# Mutating a minibinder against a bacterial thioredoxin domain-containing protein

The starting design is a 70-residue helical minibinder, and its target is a bacterial thioredoxin domain-containing protein.

Target sequence: MGAMKRFLPVALVVVAACSSGAAEGPAGVTELSGAAPELSGLTLQGDRFGPSDYAGRVLVVNFWATWCGPCRREQPELSLVEASQGSDGAVFVGVNFRDDTAAARAYLREFGVSYASLEDPSGSLAYRFGVPYLPATIVVDAAGELRFRAVGALDGETLRDLVDRASAA

Starting binder sequence: DEIKEIKEYIKKNKDKLNLPATHSAFSKYFKKNYKKNKDLKEIYDYFKKKFPSLTEDEVISQIYAFASTQ

Here is the predicted structure of the unmutated complex.
């Protein structure tokens, strides 16, 4: 009883994809410590945002701009991780770095971003959080302690790991 | 740390950029001039080497980002 199968010379074209993170320049995750700076300000919609919006929860702060190509490419990954959070999971907030407000609002619509973004027209929030360039993602634990800074485009698996590690703190 | 190296590079060269207040103004100025200005060309080439897969406009945007976060 032997089924002789023809070997199809199907060249499974395995396209070896190089790591896309390395192709977009330097990237890395740095462990942080110390109390996080207070995060407050006006959202792009004109609402107030402040500590009462994230107290007692892990906070994910994403620094972005409409003119930042790698920011645009990571946004779907961020949105997927945010959508997977329950009502007691991480709070996501964007910080729109030195950008045109109308362009920034159009960006949020284009990508269907459901979480708020704060205006940072002077870059003072980026400076206080130690953001060296865009994109950058800061993870703060439920006690208000800085845990991680991810610089460069971030994939969803890495972000979920950072959020889980900050939750376990 | 490659990010620290780039930050030091831009700190040393920031005065050559004449950084305007907005990304739009910077991008327009830089793109118009860098091919014919030796200082701007050197900065562009440095960043293109560090960010080889980015487009011309994306490289210019990263120059703005690094210069603006200092």
């Amino acid at each position: 009883m032997g089924a002789m199968k023809r070997f199809l010379p199907v060249a499974l074209v395995v396209v070896a994809a190089c790591s896309s993170g390395a192709a977009e320049g330097p990237a890395g995750v740095t462990e942080l410590s110390g109390a996080a700076p207070e995060l407050s300000g006006l959202t792009l919609q004109g609402d107030r945002f402040g500590p009462s919006d994230y107290a007692g929860r892990v906070l994910v702060v994403n620094f972005w701009a409409t003119w930042c190509g790698p920011c645009r490419r990571e946004q779907p990954e961020l949105s997927l991780v945010e959508a997977s959070q329950g009502s007691d999971g991480a709070v996501f907030v964007g910080v729109n770095f030195r950008d045109d407000t109308a362009a920034a609002r159009a960006y949020l619509r284009e990508f269907g971003v459901s979480y708020a973004s704060l205006e940072d027209p002077s870059g003072s929030l980026a400076y206080r959080f130690g953001v060296p360039y865009l994109p950058a993602t800061i993870v703060v634990d439920a006690a208000g302690e800085l845990r991680f800074r991810a610089v460069g485009a971030l994939d969803g698996e890495t972000l979920r790991d950072l959020v889980d590690r900050a939750s376990a703190a | 740390d490659e990010i620290k190296e780039i930050k030091e590079y831009i700190k040393k060269n920031k005065d050559k950029l004449n950084l305007p207040a907005t990304h739009s103004a910077f991008s327009k100025y830089f793109k118009k001039n860098y091919k014919k200005n030796k200082d701007l060309k050197e900065i562009y080439d440095y960043f293109k080497k560090k960010f080889p897969s980015l487009t011309e406009d994306e490289v210019i945007s990263q120059i703005y980002a690094f210069a603006s976060t200092q």

Helix 4 of the binder supplies most of the interface, lying across the target's Trp67, Phe97 and Tyr133 and forming a salt bridge with its Arg73. Helix 1 meets target Pro26 and Pro132, while the loop before helix 4 follows the target's Ala23 to Pro26 stretch.

All structures and effects on binding described here are computed predictions, not laboratory measurements. Each mutant is compared with its parent, the best design up to that point.

## H23I+E58W

This pair is predicted to be strongly damaging. In the parent, binder His23 rests on target Trp67, and binder Glu58 lies against target Gly69 while pairing with Arg73. The mutant cannot be placed reliably on the target. Trading a salt bridge for a bulky ring is a plausible cause, but the isoleucine may share the blame.

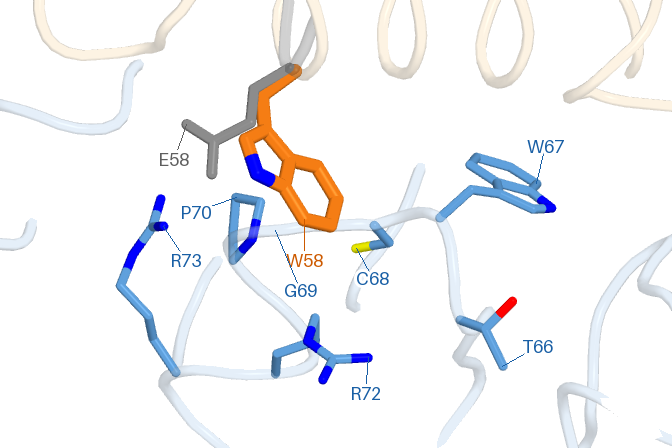
E58W overlaid on the parent's pose, with the old side chain gray, the new one orange and target residues, including Gly69 and Arg73, blue. Only one of the repeated predictions is pictured each time, with dashes for its possible hydrogen bonds; the discussion ignores those that don't recur across predictions.

## Q62K

Q62K alone is predicted to be severely damaging. Binder Gln62, in helix 4, sits against target Tyr133 and hydrogen-bonds to the backbone of target Leu134. With lysine, no convincing complex emerges. The site probably suits a neutral amide better than a charge that must shed water to enter.

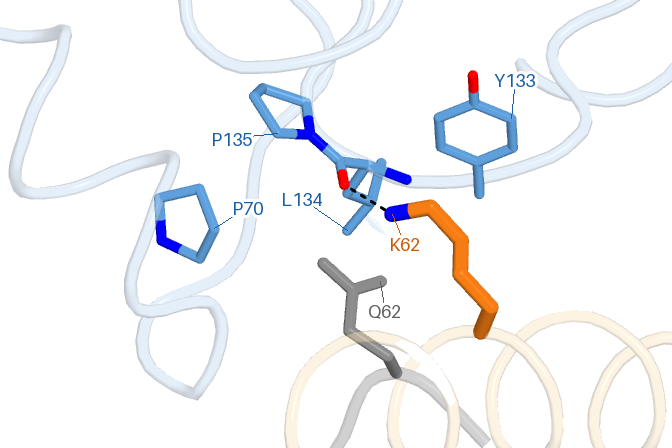
Q62K beside target Pro70, Tyr133 and Leu134.

## E58K

Reversing this charge is also predicted to be highly damaging. Lysine puts a positive group where binder Glu58 pairs with target Arg73, and the binder's placement becomes uncertain. Loss of the salt bridge, perhaps compounded by repulsion, is the likely reason.

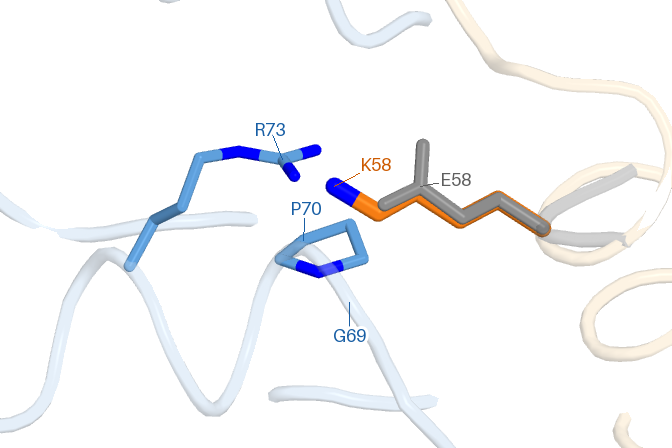
E58K superimposed on the parent's pose, near target Gly69, Pro70 and Arg73.

## A65L

The prediction for A65L is strongly damaging. Binder Ala65 tucks its methyl group against target Trp67 and Tyr133, whereas the leucine mutant finds no dependable fit. Aromatic neighbours often welcome a hydrophobic side chain, but here there seems to be too little room.

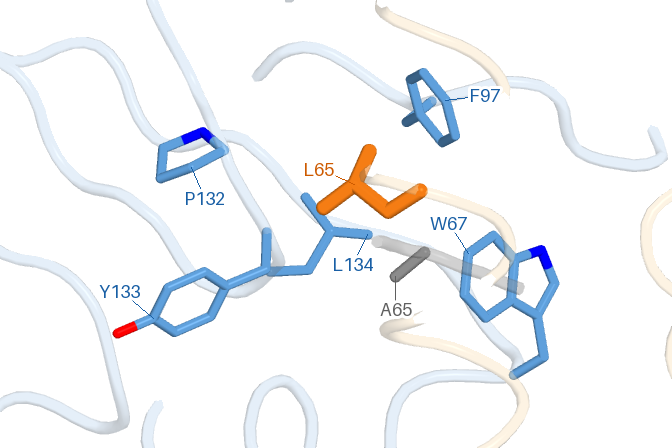
A65L among target Trp67, Phe97, Tyr133 and Leu134.

## E58H

Histidine at binder position 58 is predicted to be very damaging. The parent's contacts with target Gly69 and Arg73 give way to an unresolved arrangement. Since histidine is mostly neutral, this suggests that losing the negative charge is costly even without reversing it.

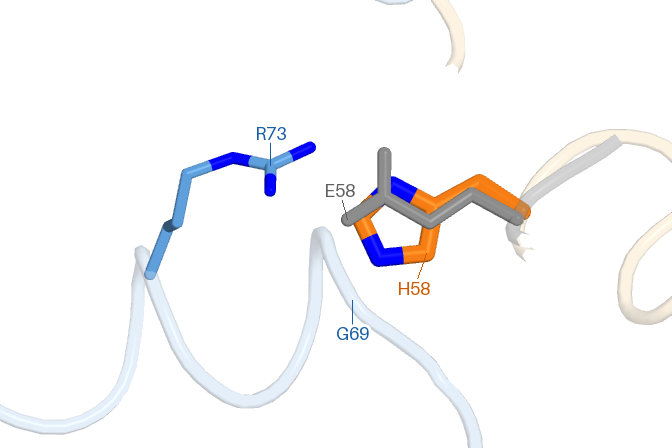
E58H laid over the parent's pose, with target Gly69 and Arg73.

## S53A+A65N

Together these mutations are predicted to be damaging, though less so than the preceding ones. Binder Ser53 hydrogen-bonds to the backbone of target Ala23 and Glu24, and alanine removes its hydroxyl. Asparagine brings a larger, polar group to the spot beside target Trp67 and Tyr133. Crowding there would agree with A65L, but the mutant has no trustworthy pose and the two effects cannot be separated.

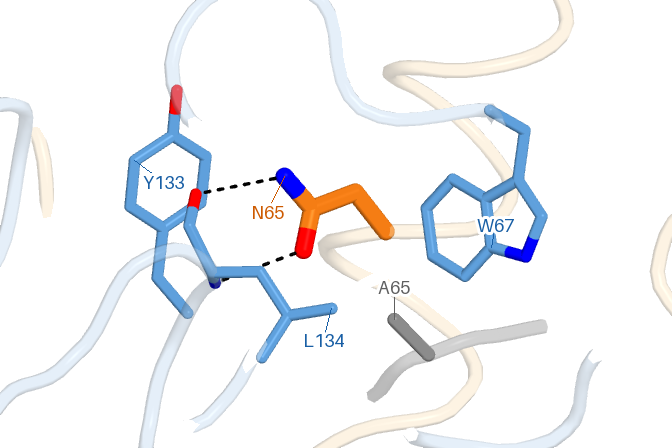
A65N next to target Trp67, Tyr133 and Leu134.

## S53K

S53K is predicted to be tolerated, with no clear gain, so the parent stays. Lysine still touches target Ala23 but gives up the serine's hydrogen bonds. Those bonds apparently contribute little, a reminder that a visible contact need not be an important one.

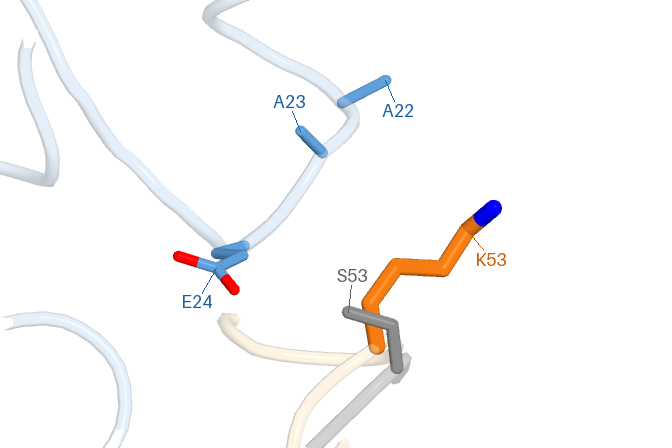
S53K alongside target Ala22, Ala23 and Glu24.

## L54M+S61R

This double mutation is predicted to be severely damaging. In the parent, binder Leu54 leans on target Glu24, and binder Ser61 nestles against target Trp67, bonding to its backbone. The mutant yields no credible complex. Arginine may be too large for the serine's place, although a cost from methionine cannot be excluded.

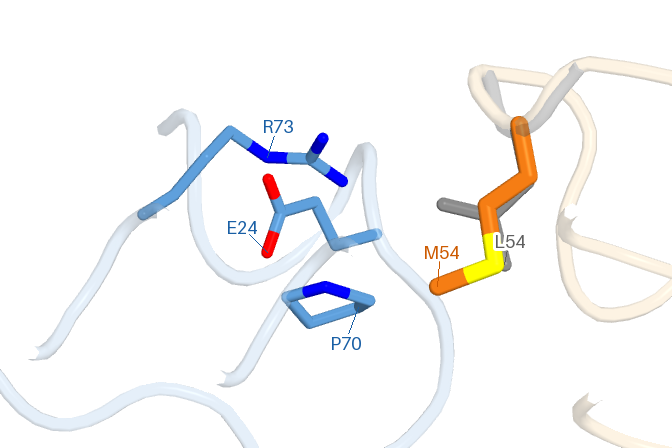
L54M placed on the parent's pose, near target Glu24, Pro70 and Arg73.

## A21I+Q62H

A strongly damaging effect is predicted for this combination. Binder Ala21 uses its backbone to hydrogen-bond with target Arg98, while binder Gln62 engages target Tyr133 and Leu134. The mutant's position is too uncertain to show new contacts. A rigid histidine may miss the glutamine's hydrogen bond, consistent with Q62K, but isoleucine could also disturb its own loop.

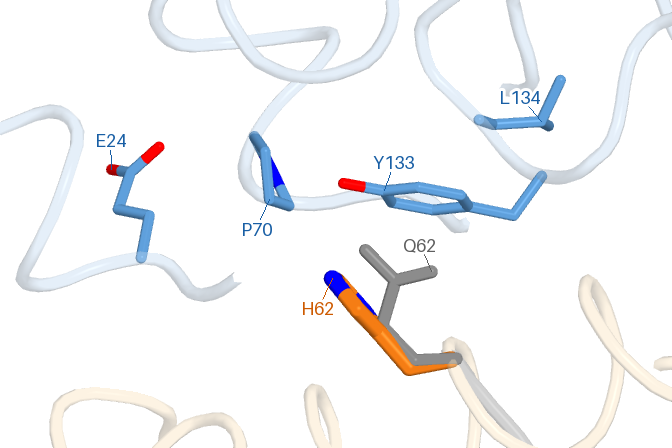
Q62H overlaid on the parent's pose, with target Pro70, Tyr133 and Leu134.

## K50T+F66A

This pair is predicted to be strongly advantageous, and the mutant becomes the parent. In helix 3, binder Lys50 only grazes target Gly25 and Pro26, whereas threonine settles against that proline. In helix 4, binder Phe66 lies on target Tyr133, which alanine hardly reaches.

Other contacts rearrange. Target Tyr133 exchanges binder Ile3 for Ile6, binder Thr69 gains packing and a backbone hydrogen bond at target Val131, and binder Tyr64 loses its bond to target Arg98. Removing the ring may let the helices seat better, but neither mutation can be credited alone.

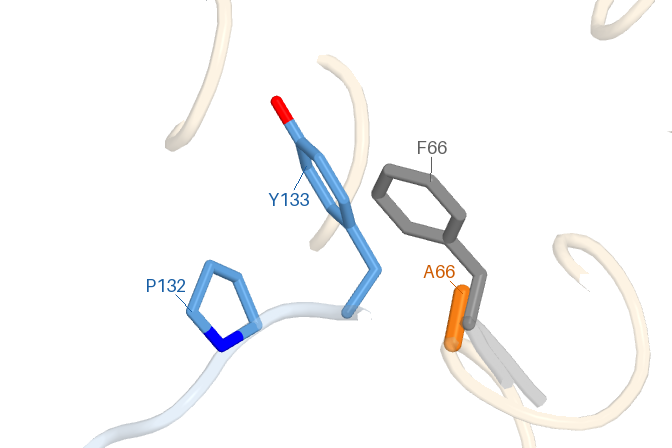
F66A opposite target Pro132 and Tyr133.

## H23W

On the new parent, H23W is predicted to be highly damaging. Like the histidine in helix 2, tryptophan contacts target Trp67, but the binder shifts and its Ser61 loses the hydrogen bond to that residue's backbone. The larger ring seems to be accommodated only by displacing the binder.

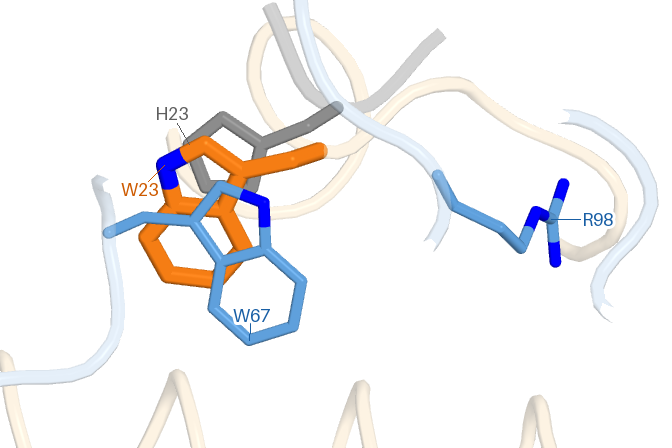
H23W with target Trp67 and Arg98.

## T69I

T69I is predicted to be advantageous and is carried forward. Binder Thr69, near the end of helix 4, touches target Phe97 and Val131 and hydrogen-bonds to the target backbone at Val131 and Pro132. Isoleucine forfeits those bonds, keeps the packing and adds target Ala126, while binder Ala65 loses touch with target Tyr133. Covering this largely nonpolar patch appears to be worth more than the hydrogen bonds.

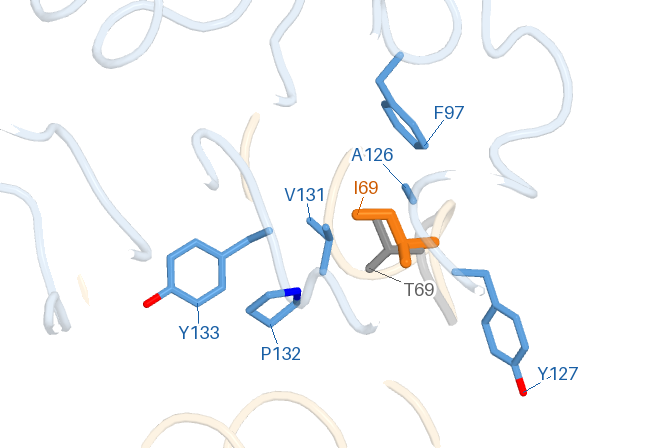
T69I amid target Phe97, Ala126, Tyr127 and Val131.

## H23E+Y64V

The predicted effect of these mutations is severely damaging. Binder His23 and Tyr64 both lie against target Trp67, and without them no reliable pose is found. A carboxylate and a short valine probably cover the indole poorly, though their separate costs are unknown.

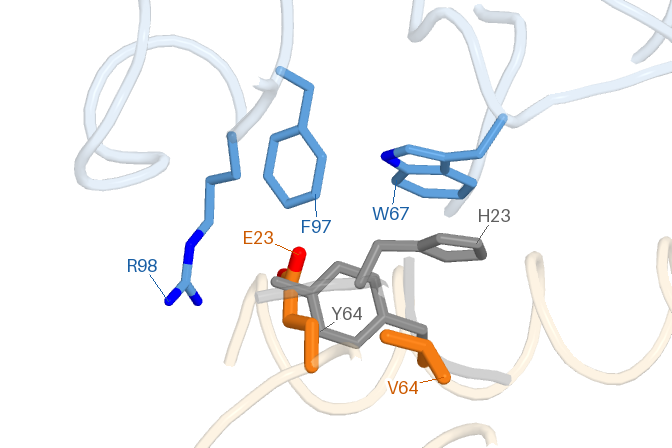
H23E+Y64V near target Trp67, Phe97 and Arg98.

## S61G

Glycine at binder position 61 is predicted to be roughly neutral, and the parent keeps its serine. The mutant loses the hydrogen bond to target Trp67 and retains only a glancing contact. That bond therefore looks dispensable, which suggests that its loss is not the main problem in H23W.

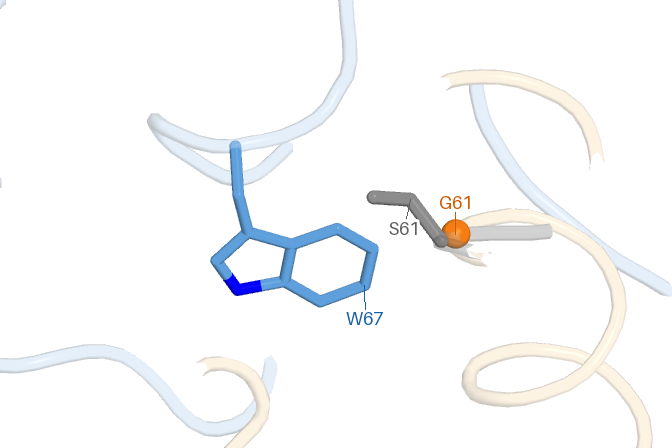
S61G beside target Trp67.

## T50H

An advantageous effect is predicted for T50H, making this mutant the parent. Histidine preserves the threonine's contact with target Pro26, and binder Ile3 now reaches both that proline and target Tyr133. Flat rings often pack well against proline, and the benefit may come partly from closer seating of helix 1.

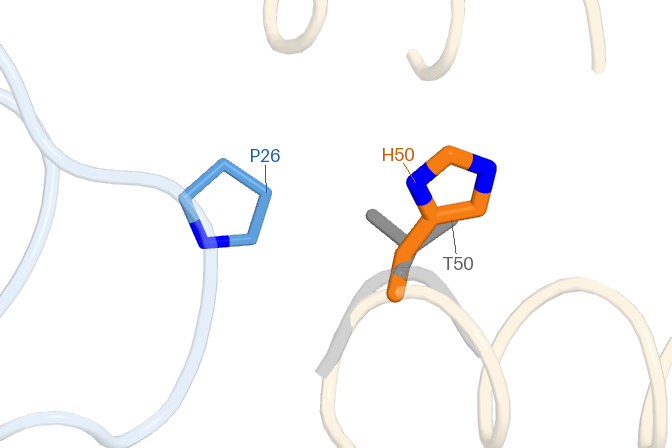
T50H next to target Pro26.

## E2M+Q62M

The two methionines are predicted to be damaging and are not kept. Binder Glu2 rests on target Pro26, whereas Met2 merely brushes target Tyr133. Binder Met62 stays against that tyrosine but cannot reproduce the hydrogen bond to target Leu134.

Although binder Glu58 gains contact with target Pro70, helix 1 loosens: its Ile3 and Ile6 leave target Pro26, and Ile3 also leaves target Tyr133. Either mutation could be responsible.

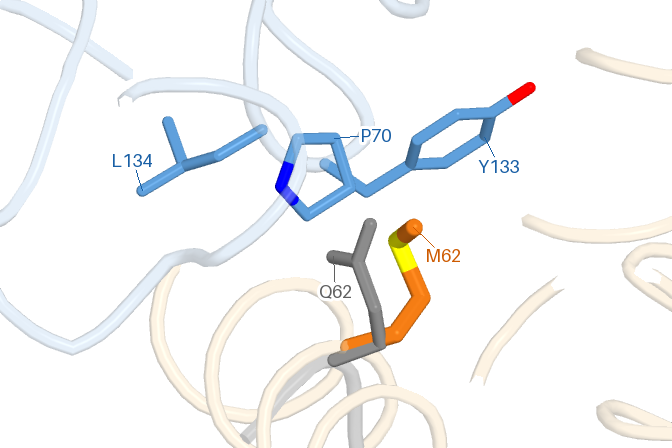
Q62M with target Pro70, Tyr133 and Leu134.

## The final design

The best design carries K50H+F66A+T69I, with position 50 changed by way of threonine. Together these mutations are predicted to be strongly advantageous over the start, and the interface is modelled with confidence.

Final binder sequence: DEIKEIKEYIKKNKDKLNLPATHSAFSKYFKKNYKKNKDLKEIYDYFKKHFPSLTEDEVISQIYAAASIQ

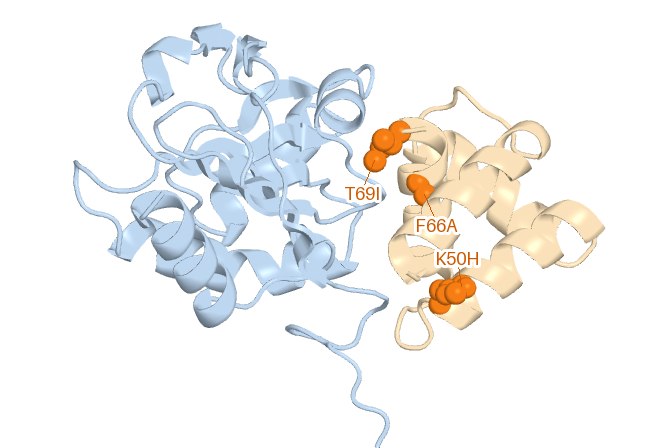
The final complex, with the target pale blue, the binder pale orange and side chains that differ from the start as orange spheres.

## What this target wants from a binder

The predictions favor two polar anchors on helix 4: glutamate at 58 to pair with target Arg73, and glutamine at 62 to bond with the backbone of target Leu134. Around target Trp67, they favor keeping binder His23 and Tyr64, with small side chains at binder positions 61 and 65. The hydrogen bonds of binder Ser53 and Ser61 appear optional.

The predicted gains lie on the flanks: isoleucine at binder position 69 for the nonpolar patch around target Phe97 and Val131, and histidine at binder position 50 against target Pro26, supported by binder Ile3, Ile6 and Phe51. Alanine at binder position 66 belongs to this arrangement, though it is never assessed alone. The changes to avoid are removing the charge at 58, replacing the amide at 62 and adding bulk beside target Trp67.